The target is a helix-turn-helix protein from Bacillaceae, or possibly a single domain of it.

Target sequence: MELGTTLRRMRRNAGYSQEFFSEKMHMSRSNISKLESNKLDIRGRDLIRWAQETNSQDILIALVCNVDVASAGQMIADTLQSVGTILLGGLI

The starting design is an 86-residue minibinder: SNPEQAFGVAALVVAILAKAVGVDPEIKKKYMERIMKAAEEGDYLEGARGLKELMEEIMKNSDQPEVYDEDVEMLDEMEKVFKAAQ

This is the structural model for those sequences.
């Protein structure tokens, strides 16, 4: 599954229009659209912010579970869950 | 909150980006196994170097490699932190 489809689902699940989300992300609406259609590659910092602003840290963990190394996936998931819990505790 | 936690986040992000740009799954698997084995052994310097190499594979597979300049800088700084901690 292409990452742009997942990015769009994260935004839509949060109930955000592309225009509103562009303001949250400090990006143009055009760039949001290009990222969601895979016409623009997303840098790592923006991927993290996308998950934070849509409260979708669990979706990042799910993406990792599609990596071919199960033990690596568990360590990464544990680390992300710890970081996400700290941030969610402060944001929720 | 610490360099080890930052390493885990970086590994997660780089693994996702590798899949997104279409790095060969067997190449991605090889790098991730090397990176995670290094981390399990406490060799975070080797782990960080593996992440930088996987980022190079990401850039080779991207039509827009300059998008990753800040990610490369972050991985470079991570390597320096773990090198200084040896």
């Amino acid at each position: 599954m292409e990452l742009g489809t997942t990015l769009r689902r994260m935004r839509r699940n949060a109930g955000y229009s592309q225009e509103f989300f562009s303001e949250k992300m400090h990006m143009s609406r055009s760039n949001i659209s290009k990222l969601e259609s895979n016409k623009l590659d997303i840098r790592g910092r923006d991927l993290i912010r996308w998950a934070q602003e849509t409260n979708s840290q669990d979706i990042l963990i799910a993406l990792v579970c599609n990596v071919d190394v199960a033990s690596a996936g568990q360590m990464i998931a544990d680390t992300l869950q710890s970081v996400g819990t700290i941030l969610l505790g402060g944001l929720i | 909150s610490n360099p080890e936690q930052a390493f885990g986040v970086a590994a997660l992000v780089v693994a996702i980006l590798a899949k997104a740009v279409g790095v060969d799954p067997e190449i991605k698997k090889k790098y991730m196994e090397r990176i995670m084995k290094a981390a399990e052994e406490g060799d975070y310097l080797e782990g960080a170097r593996g992440l930088k190499e996987l980022m190079e594979e990401i850039m080779k597979n991207s039509d827009q490699p300059e998008v990753y300049d800040e990610d490369v800088e972050m991985l470079d700084e991570m390597e320096k932190v773990f090198k200084a901690a040896q």

The site is largely helical and hydrophobic, with a polar edge running from target Lys39 to Arg45. Binder helix 1 lies along the hydrophobic part: its Leu12 meets target Val64, Ile76 and Leu80, and its Ile16 sits among target Leu3, Leu47, Leu60, Leu63 and Val64. From binder helix 2, Met36 reaches target Ala72, Met75 and Ile76. At the polar edge, binder Ser62, Gln64 and Asp71 make hydrogen bonds, and binder Glu70 forms a salt bridge with target Arg43.

Every structure and every effect on binding described here is a computed prediction, not a measurement. Each design is made from the template, meaning the best design so far. Residues belong to the binder unless marked as the target's.

## Design 1

Lys19 to Leu with Ala20 to Lys, compared with the template, is predicted to reduce affinity for the target. On helix 1 of the template, Lys19 grazes target Asn66 and Ala20 rests against target Leu3. The variant cannot be placed reliably on the target, so its contacts are unknown. A long, charged lysine may be a poor neighbour for that leucine, though either mutation could be responsible. The template stays.

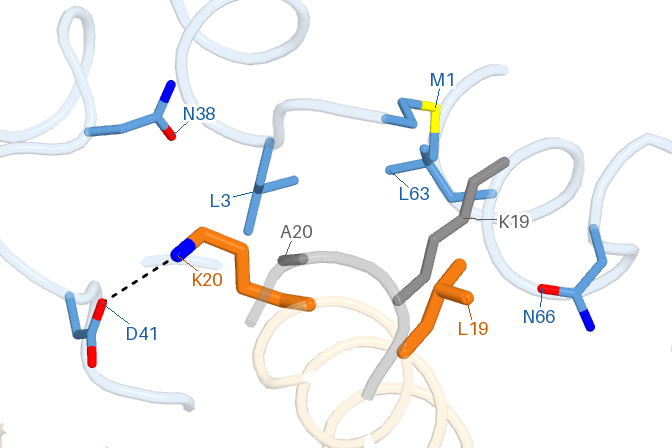
Ala20 to Lys and Lys19 to Leu near target Leu3 and Asn66, with old side chains in gray, new ones in orange and target residues in blue. Here and below, any dashes link polar atoms that lie close in one sampled model; the text counts only contacts that most of the models share.

## Design 2

The interaction made by the variant with Ala11 to Val, Pro25 to Gln, Asp63 to Phe and Val67 to Thr is predicted to lose strength against the template. The old contacts are light: Ala11 brushes target Ile76, Asp63 brushes target Asp41, and Val67 lies at the fringe of target Asp41 and Arg43. Pro25 has no lasting contact. The variant has no dependable binding position, and such marginal contacts do not explain the loss. The mutations are dropped.

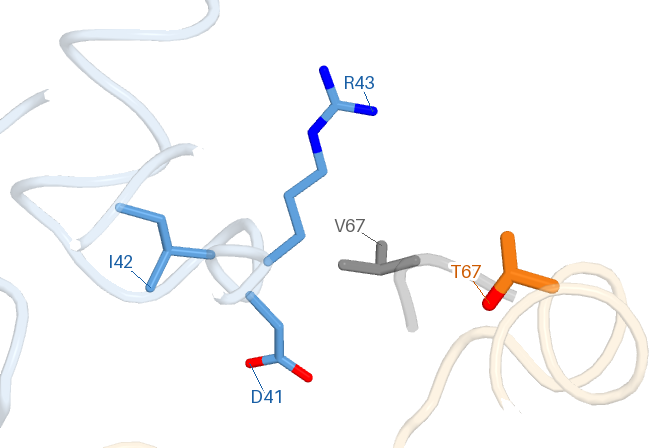
Val67 to Thr, overlaid on the template's pose, with target Asp41, Ile42 and Arg43.

## Design 3

Predicted annotation for Val13 to Ile with Val81 to Ala: affinity-neutral. Val13, on helix 1, lies against target Gly44 and Ile48. Isoleucine keeps both and also reaches target Leu47, so there appears to be room for an extra carbon. Position 81 makes no consistent contact in either form. Elsewhere, Lys19 and Lys28 gain hydrogen bonds to the backbone of target Asn66 and Val67, respectively. The added contacts bring no clear benefit, and the template is retained.

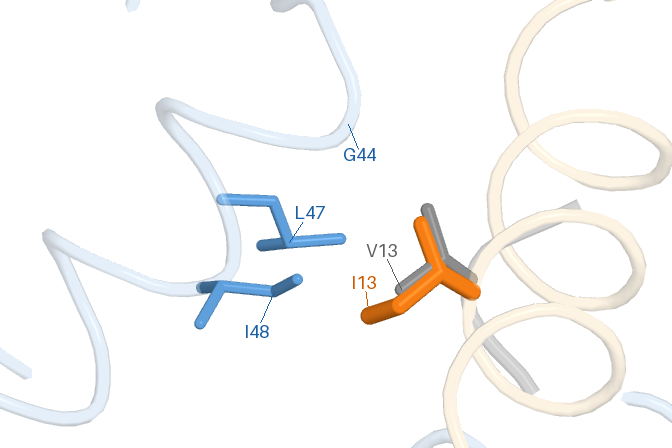
Val13 to Ile beside target Gly44, Leu47 and Ile48.

## Design 4

Ala15 to Val with Tyr68 to His is predicted to lower affinity relative to the template. Ala15, on helix 1, has no regular partner on the target, and Tyr68, on helix 4, only skims target Asp41 and Ile42. No trustworthy complex emerges for the variant. Valine suits a helix less well than alanine and might disturb the stretch next to Ile16, but the contacts themselves offer no explanation. Neither mutation is kept.

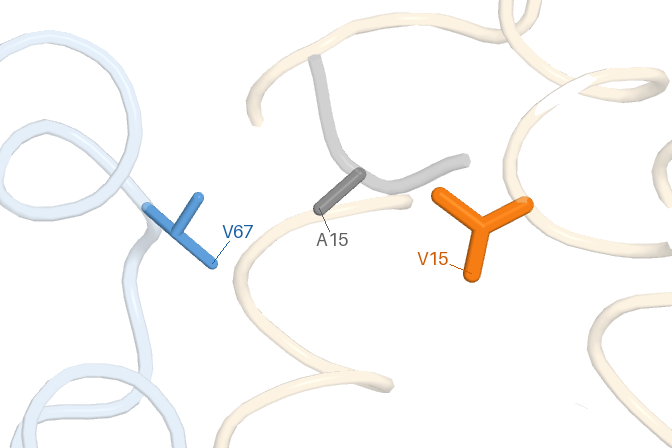
Ala15 to Val, overlaid on the template's pose, with target Val67.

## Design 5

With Leu12 to Glu and Leu17 to Ile, the modelled interaction loses strength against the template. Leu12 is lodged among target Val64, Ile76 and Leu80, whereas Leu17 only edges target Ile42, Gly44 and Leu47. The variant's placement is uncertain. Glutamate is the likelier cause, since its charge would give up water without finding a polar partner among those side chains. The template is unchanged.

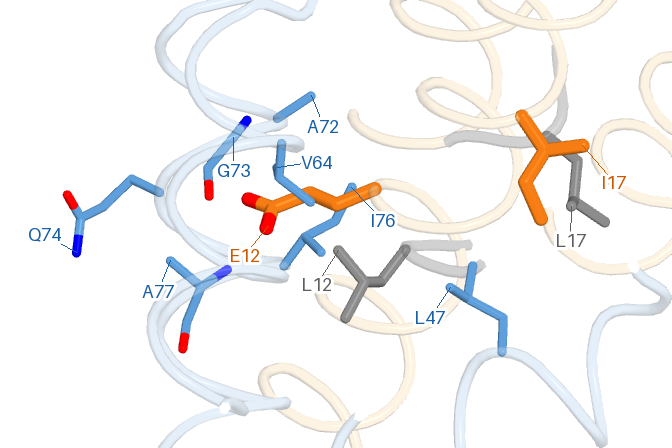
Leu12 to Glu and Leu17 to Ile, overlaid on the template's pose, with target Leu47, Val64 and Ile76.

## Design 6

Predicted annotation for Lys29 to Tyr with Tyr68 to His: affinity-reducing. Lys29, on helix 2, makes only glancing contact with target Asp68 and Val69, and the variant settles into no reliable position. Histidine at 68 is shared with design 4, which suggests that the tyrosine matters more than its light contacts imply. However, each design carries a second mutation that could account for the loss. The template stands.

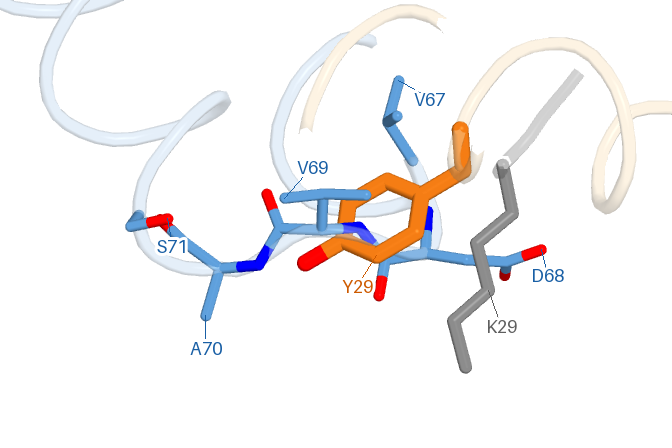
Lys29 to Tyr, overlaid on the template's pose, with target Val67, Asp68 and Val69.

## Design 7

The combination of Gln5 to Glu, Ile16 to Leu, Ala20 to Glu and Gln64 to Glu is predicted to reduce affinity compared with the template. Gln5 and Ala20 originally touch the hydrophobic target residues Val83 and Leu3. Gln64, in a loop, leans on target Leu40 and hydrogen-bonds to the backbone of target Lys39 and Asp41.

The new contacts cannot be assigned with confidence. The glutamates would put negative charge beside nonpolar groups and near target Asp41, and Glu64 lacks glutamine's side-chain hydrogen-bond donor. These changes or the new shape at 16 could explain the result, and none is carried forward.

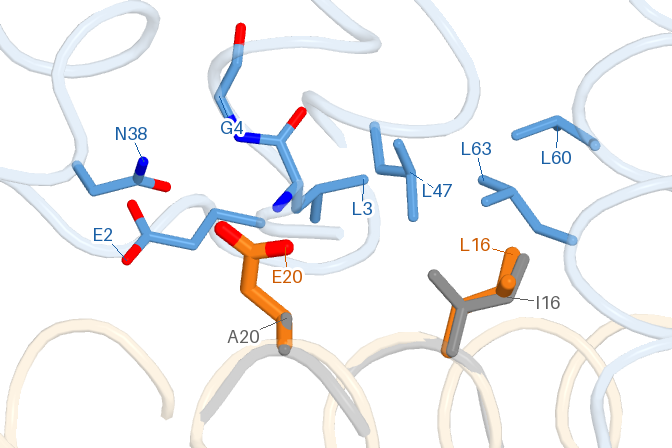
Ile16 to Leu and Ala20 to Glu, overlaid on the template's pose, with target Leu3, Leu47, Leu60 and Leu63.

## Design 8

The variant with Leu12 to Tyr, Lys29 to Val, Ser62 to His and Gln64 to Ile is expected to interact more weakly than the template. It has no well-defined bound position. Tyrosine may be too bulky for the space beside target Val64, Ile76 and Leu80. In the loop, isoleucine has no side-chain hydrogen bonds to offer, and histidine may not reproduce the bond from Ser62 to target Asp41. These effects cannot be separated, and the template stays.

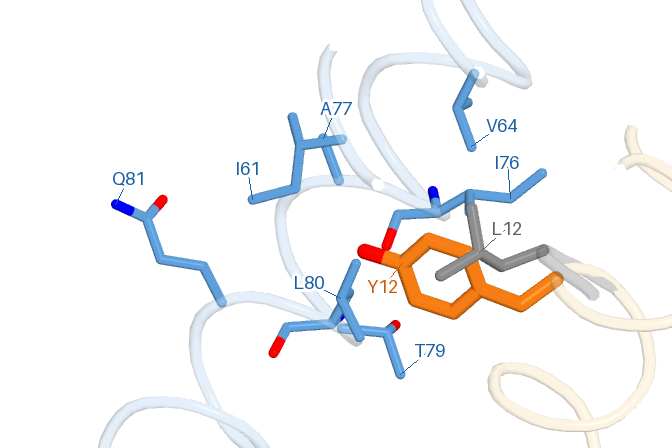
Leu12 to Tyr, overlaid on the template's pose, with target Val64, Ile76 and Leu80.

## Design 9

Predicted annotation for Ile16 to Leu with Tyr68 to Met: affinity-reducing. Ile16 fills the hollow formed by target Leu3, Leu47, Leu60, Leu63 and Val64, and the variant yields no convincing complex. Leucine has the same size but branches differently, so this result and design 7 hint that the hollow selects for shape. Loss of Tyr68, as in designs 4 and 6, is an equally possible cause. Both mutations are discarded.

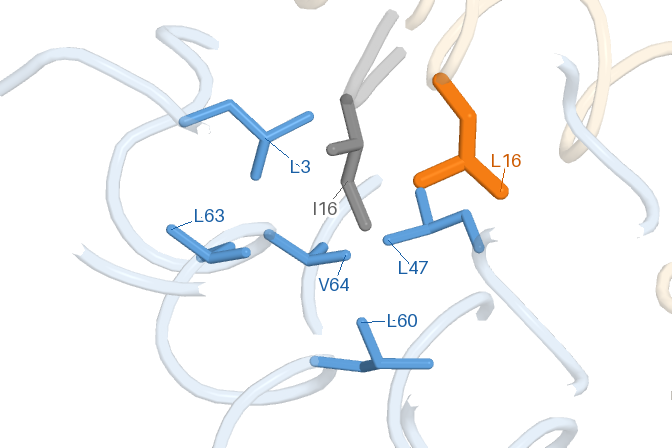
Ile16 to Leu, overlaid on the template's pose, among target Leu3, Leu47, Leu60, Leu63 and Val64.

## Design 10

Glu33 to Ile with Glu40 to Lys, compared with the template, is predicted to enhance affinity greatly. Both sit on helix 2, where Glu33 only grazes target Val69 and Glu40 has no stable contact. Ile33 now rests on target Ala72, and Lys40 lies against target Met75. Elsewhere, Tyr68 gains a hydrogen bond to target Asp41 and Lys19 meets target Val67.

Removing acidic groups near a nonpolar surface plausibly helps, and lysine's long hydrocarbon stem suits a methionine neighbour. Neither mutation is tested alone. The pair is carried forward in the new template.

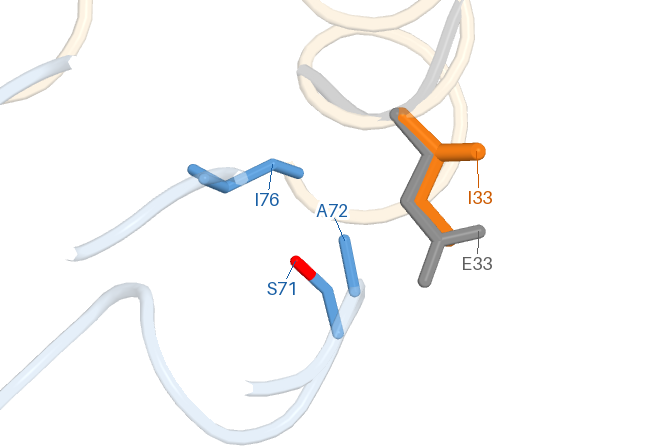
Glu33 to Ile, with the old binder overlaid on the new pose, beside target Ser71, Ala72 and Ile76.

## Design 11

The interaction made by the Gly8 to Pro, Leu12 to Ala variant is predicted to gain strength over the template. Gly8 hardly reaches target Val83, while Pro8 sits against target Thr79. Leu12 contacts target Val64 and Val83 in this template, and the smaller Ala12 meets target Leu80. Nearby, Gln5 and Val9 pick up target Leu87 and Leu91, though Met36 loses target Thr79.

Adding bulk at 8 and removing it a turn later may let helix 1 sit more snugly, despite proline's usual cost within a helix. This design becomes the template.

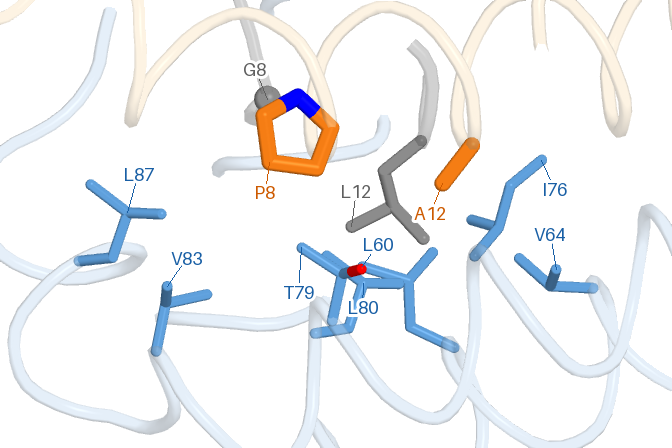
Leu12 to Ala and Gly8 to Pro with target Val64, Thr79, Leu80 and Val83.

## Design 12

Predicted annotation for Lys40 to Trp with Val67 to Glu: strongly affinity-reducing. In the template, Lys40 touches target Met75, and Val67 on helix 4 fits against target Asp41 and Arg43. The variant's binding position is unresolved. Glutamate could in principle pair with the arginine, but it may instead be repelled by the aspartate, and tryptophan may crowd the methionine. Neither mutation is adopted.

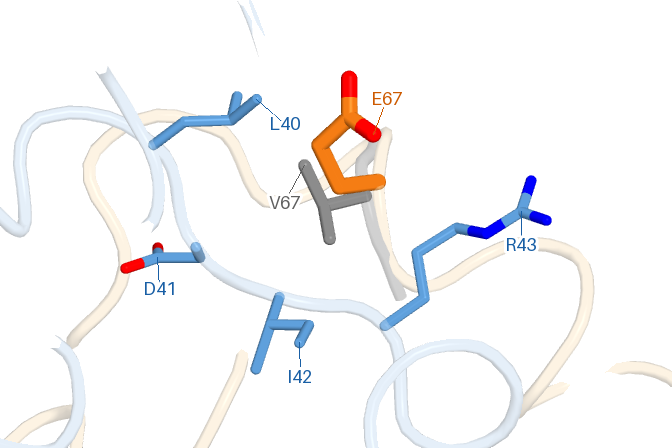
Val67 to Glu beside target Leu40, Asp41, Ile42 and Arg43.

## Design 13

Together, Val9 to Arg, Lys19 to Glu, Lys28 to Phe and Asp71 to Met are predicted to reduce affinity sharply from that of the template. Each replaces an interface residue. Val9 is surrounded by target Ile48, Leu80, Leu87 and Leu91, and Lys28 lies along target Val67. Lys19 and Asp71 hydrogen-bond to the backbone of target Asn66 and Gly44, respectively.

There is no reliable complex to inspect, but charge in the hydrophobic cluster and loss of the Asp71 hydrogen bond are both plausible causes. The template is retained.

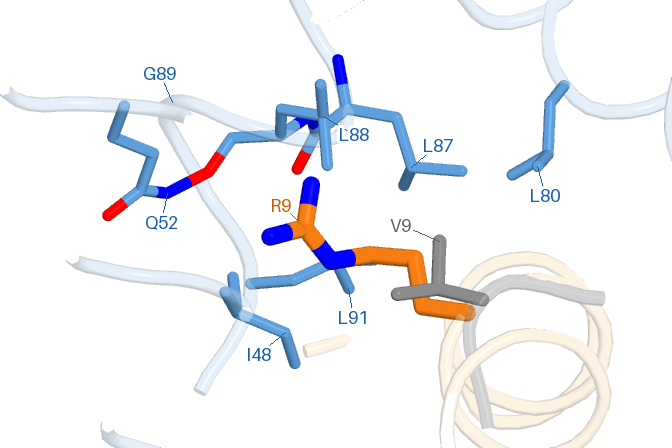
Val9 to Arg, overlaid on the template's pose, with target Ile48, Leu80, Leu87 and Leu91.

## Design 14

With Ala12 to Leu, Lys28 to Ala, Lys30 to Glu and Gln64 to Asp, the modelled interaction loses a great deal of strength against the template. Leu12 keeps target Leu80 and adds target Leu60, Val64 and Val83. However, Ala28 no longer reaches target Val67, and the shorter, acidic Asp64 loses the backbone hydrogen bonds to target Lys39 and Asp41, along with the contact to target Leu40. Position 30 stays out of contact.

The losses at 28 and 64 may outweigh the added packing, or leucine may fit poorly alongside Pro8. The template stays.

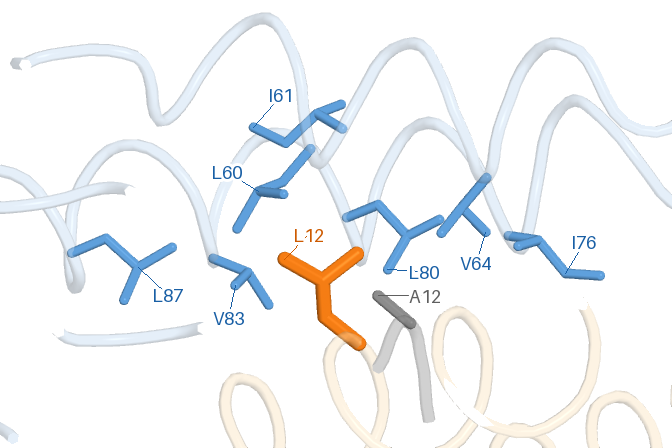
Ala12 to Leu among target Leu60, Val64, Leu80 and Val83.

## Design 15

Predicted annotation for Ile33 to Glu, Met36 to Ala, Met74 to Tyr and Glu77 to Lys: affinity-enhancing. Met36 contacts target Met75 and Ile76, whereas Ala36 contacts target Ala72 and Met75. Met32 newly meets target Val67 and Ala72, perhaps because the smaller residue lets helix 2 settle differently. On helix 4, Tyr74 just reaches target Leu91 and Lys77 makes no regular contact.

Position 33 touches the target only lightly before and after. Its return to glutamate suggests that isoleucine there is not essential to the gain seen in design 10. All four mutations enter the template.

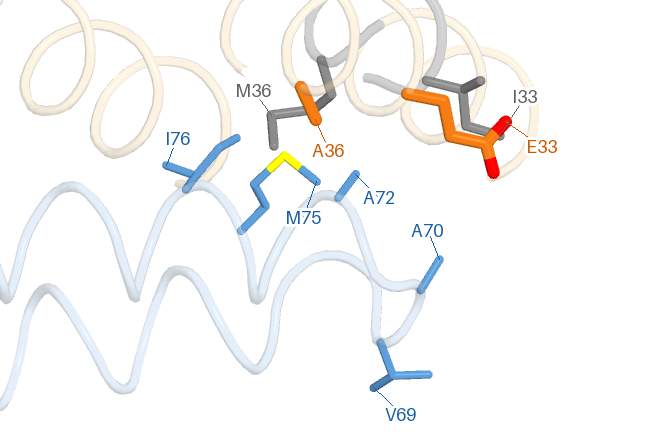
Met36 to Ala and Ile33 to Glu with target Val69, Ala72, Met75 and Ile76.

## Design 16

Ile16 to Glu with Glu70 to Arg, compared with the template, is predicted to reduce affinity severely. Ile16 still occupies its hydrophobic hollow in the template, and Glu70 forms salt bridges with target Arg43 and Arg45. The variant cannot be positioned with confidence. One mutation would bury a charge among leucines and the other would turn attraction into repulsion, so either could explain the loss. Neither is kept.

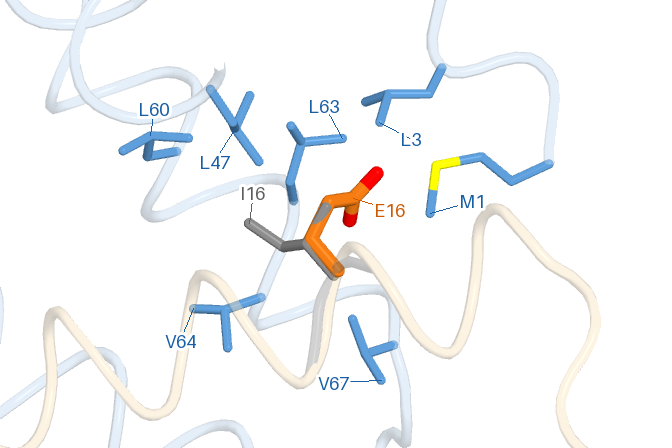
Ile16 to Glu, overlaid on the template's pose, among target Leu3, Leu47, Leu60, Leu63 and Val64.

## Final design and target preferences

Design 15 is the best overall and is predicted to bind far better than the start. It carries Gly8 to Pro, Leu12 to Ala, Met36 to Ala, Glu40 to Lys, Met74 to Tyr and Glu77 to Lys, and its interface is modelled with confidence.

Final sequence: SNPEQAFPVAAAVVAILAKAVGVDPEIKKKYMERIAKAAKEGDYLEGARGLKELMEEIMKNSDQPEVYDEDVEYLDKMEKVFKAAQ

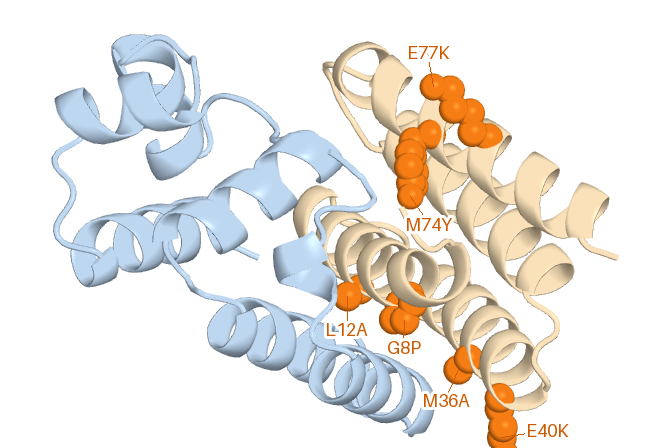
The whole final complex, with the target in pale blue, the binder in pale orange and the side chains that differ from the start as orange spheres.

The predictions favor a nonpolar face on helix 1. Ile16 fills the target's leucine-rich hollow, Val9 and Val13 meet target Ile48, and the compact Pro8, Ala11, Ala12 and Ala20 complete the surface. Along the target stretch from Asn66 to Met75, they favor a small residue at 36 among the long, flexible Lys19, Lys28, Met32 and Lys40, with Lys19 and Lys28 also bonding to the target backbone.

At the polar edge, the predictions favor hydrogen-bonding side chains in the loop, with Ser62 and Gln64 engaging target Asp41. They also favor acidic residues on helix 4, where Glu70 pairs with target Arg43 and Arg45 and Asp71 bonds to the backbone of target Gly44 and Arg45. Binder Val67 and Tyr68 rest against target Arg43.

The changes to avoid are those found in designs with lower predicted affinity: charge at 9, 12, 16 or 20, a large aromatic at 12 or 40, an acid at 64 or 67, a positive charge at 70, and replacement of Ile16, Gln64 or Tyr68. Because every design changes several residues at once, each of these preferences remains an inference.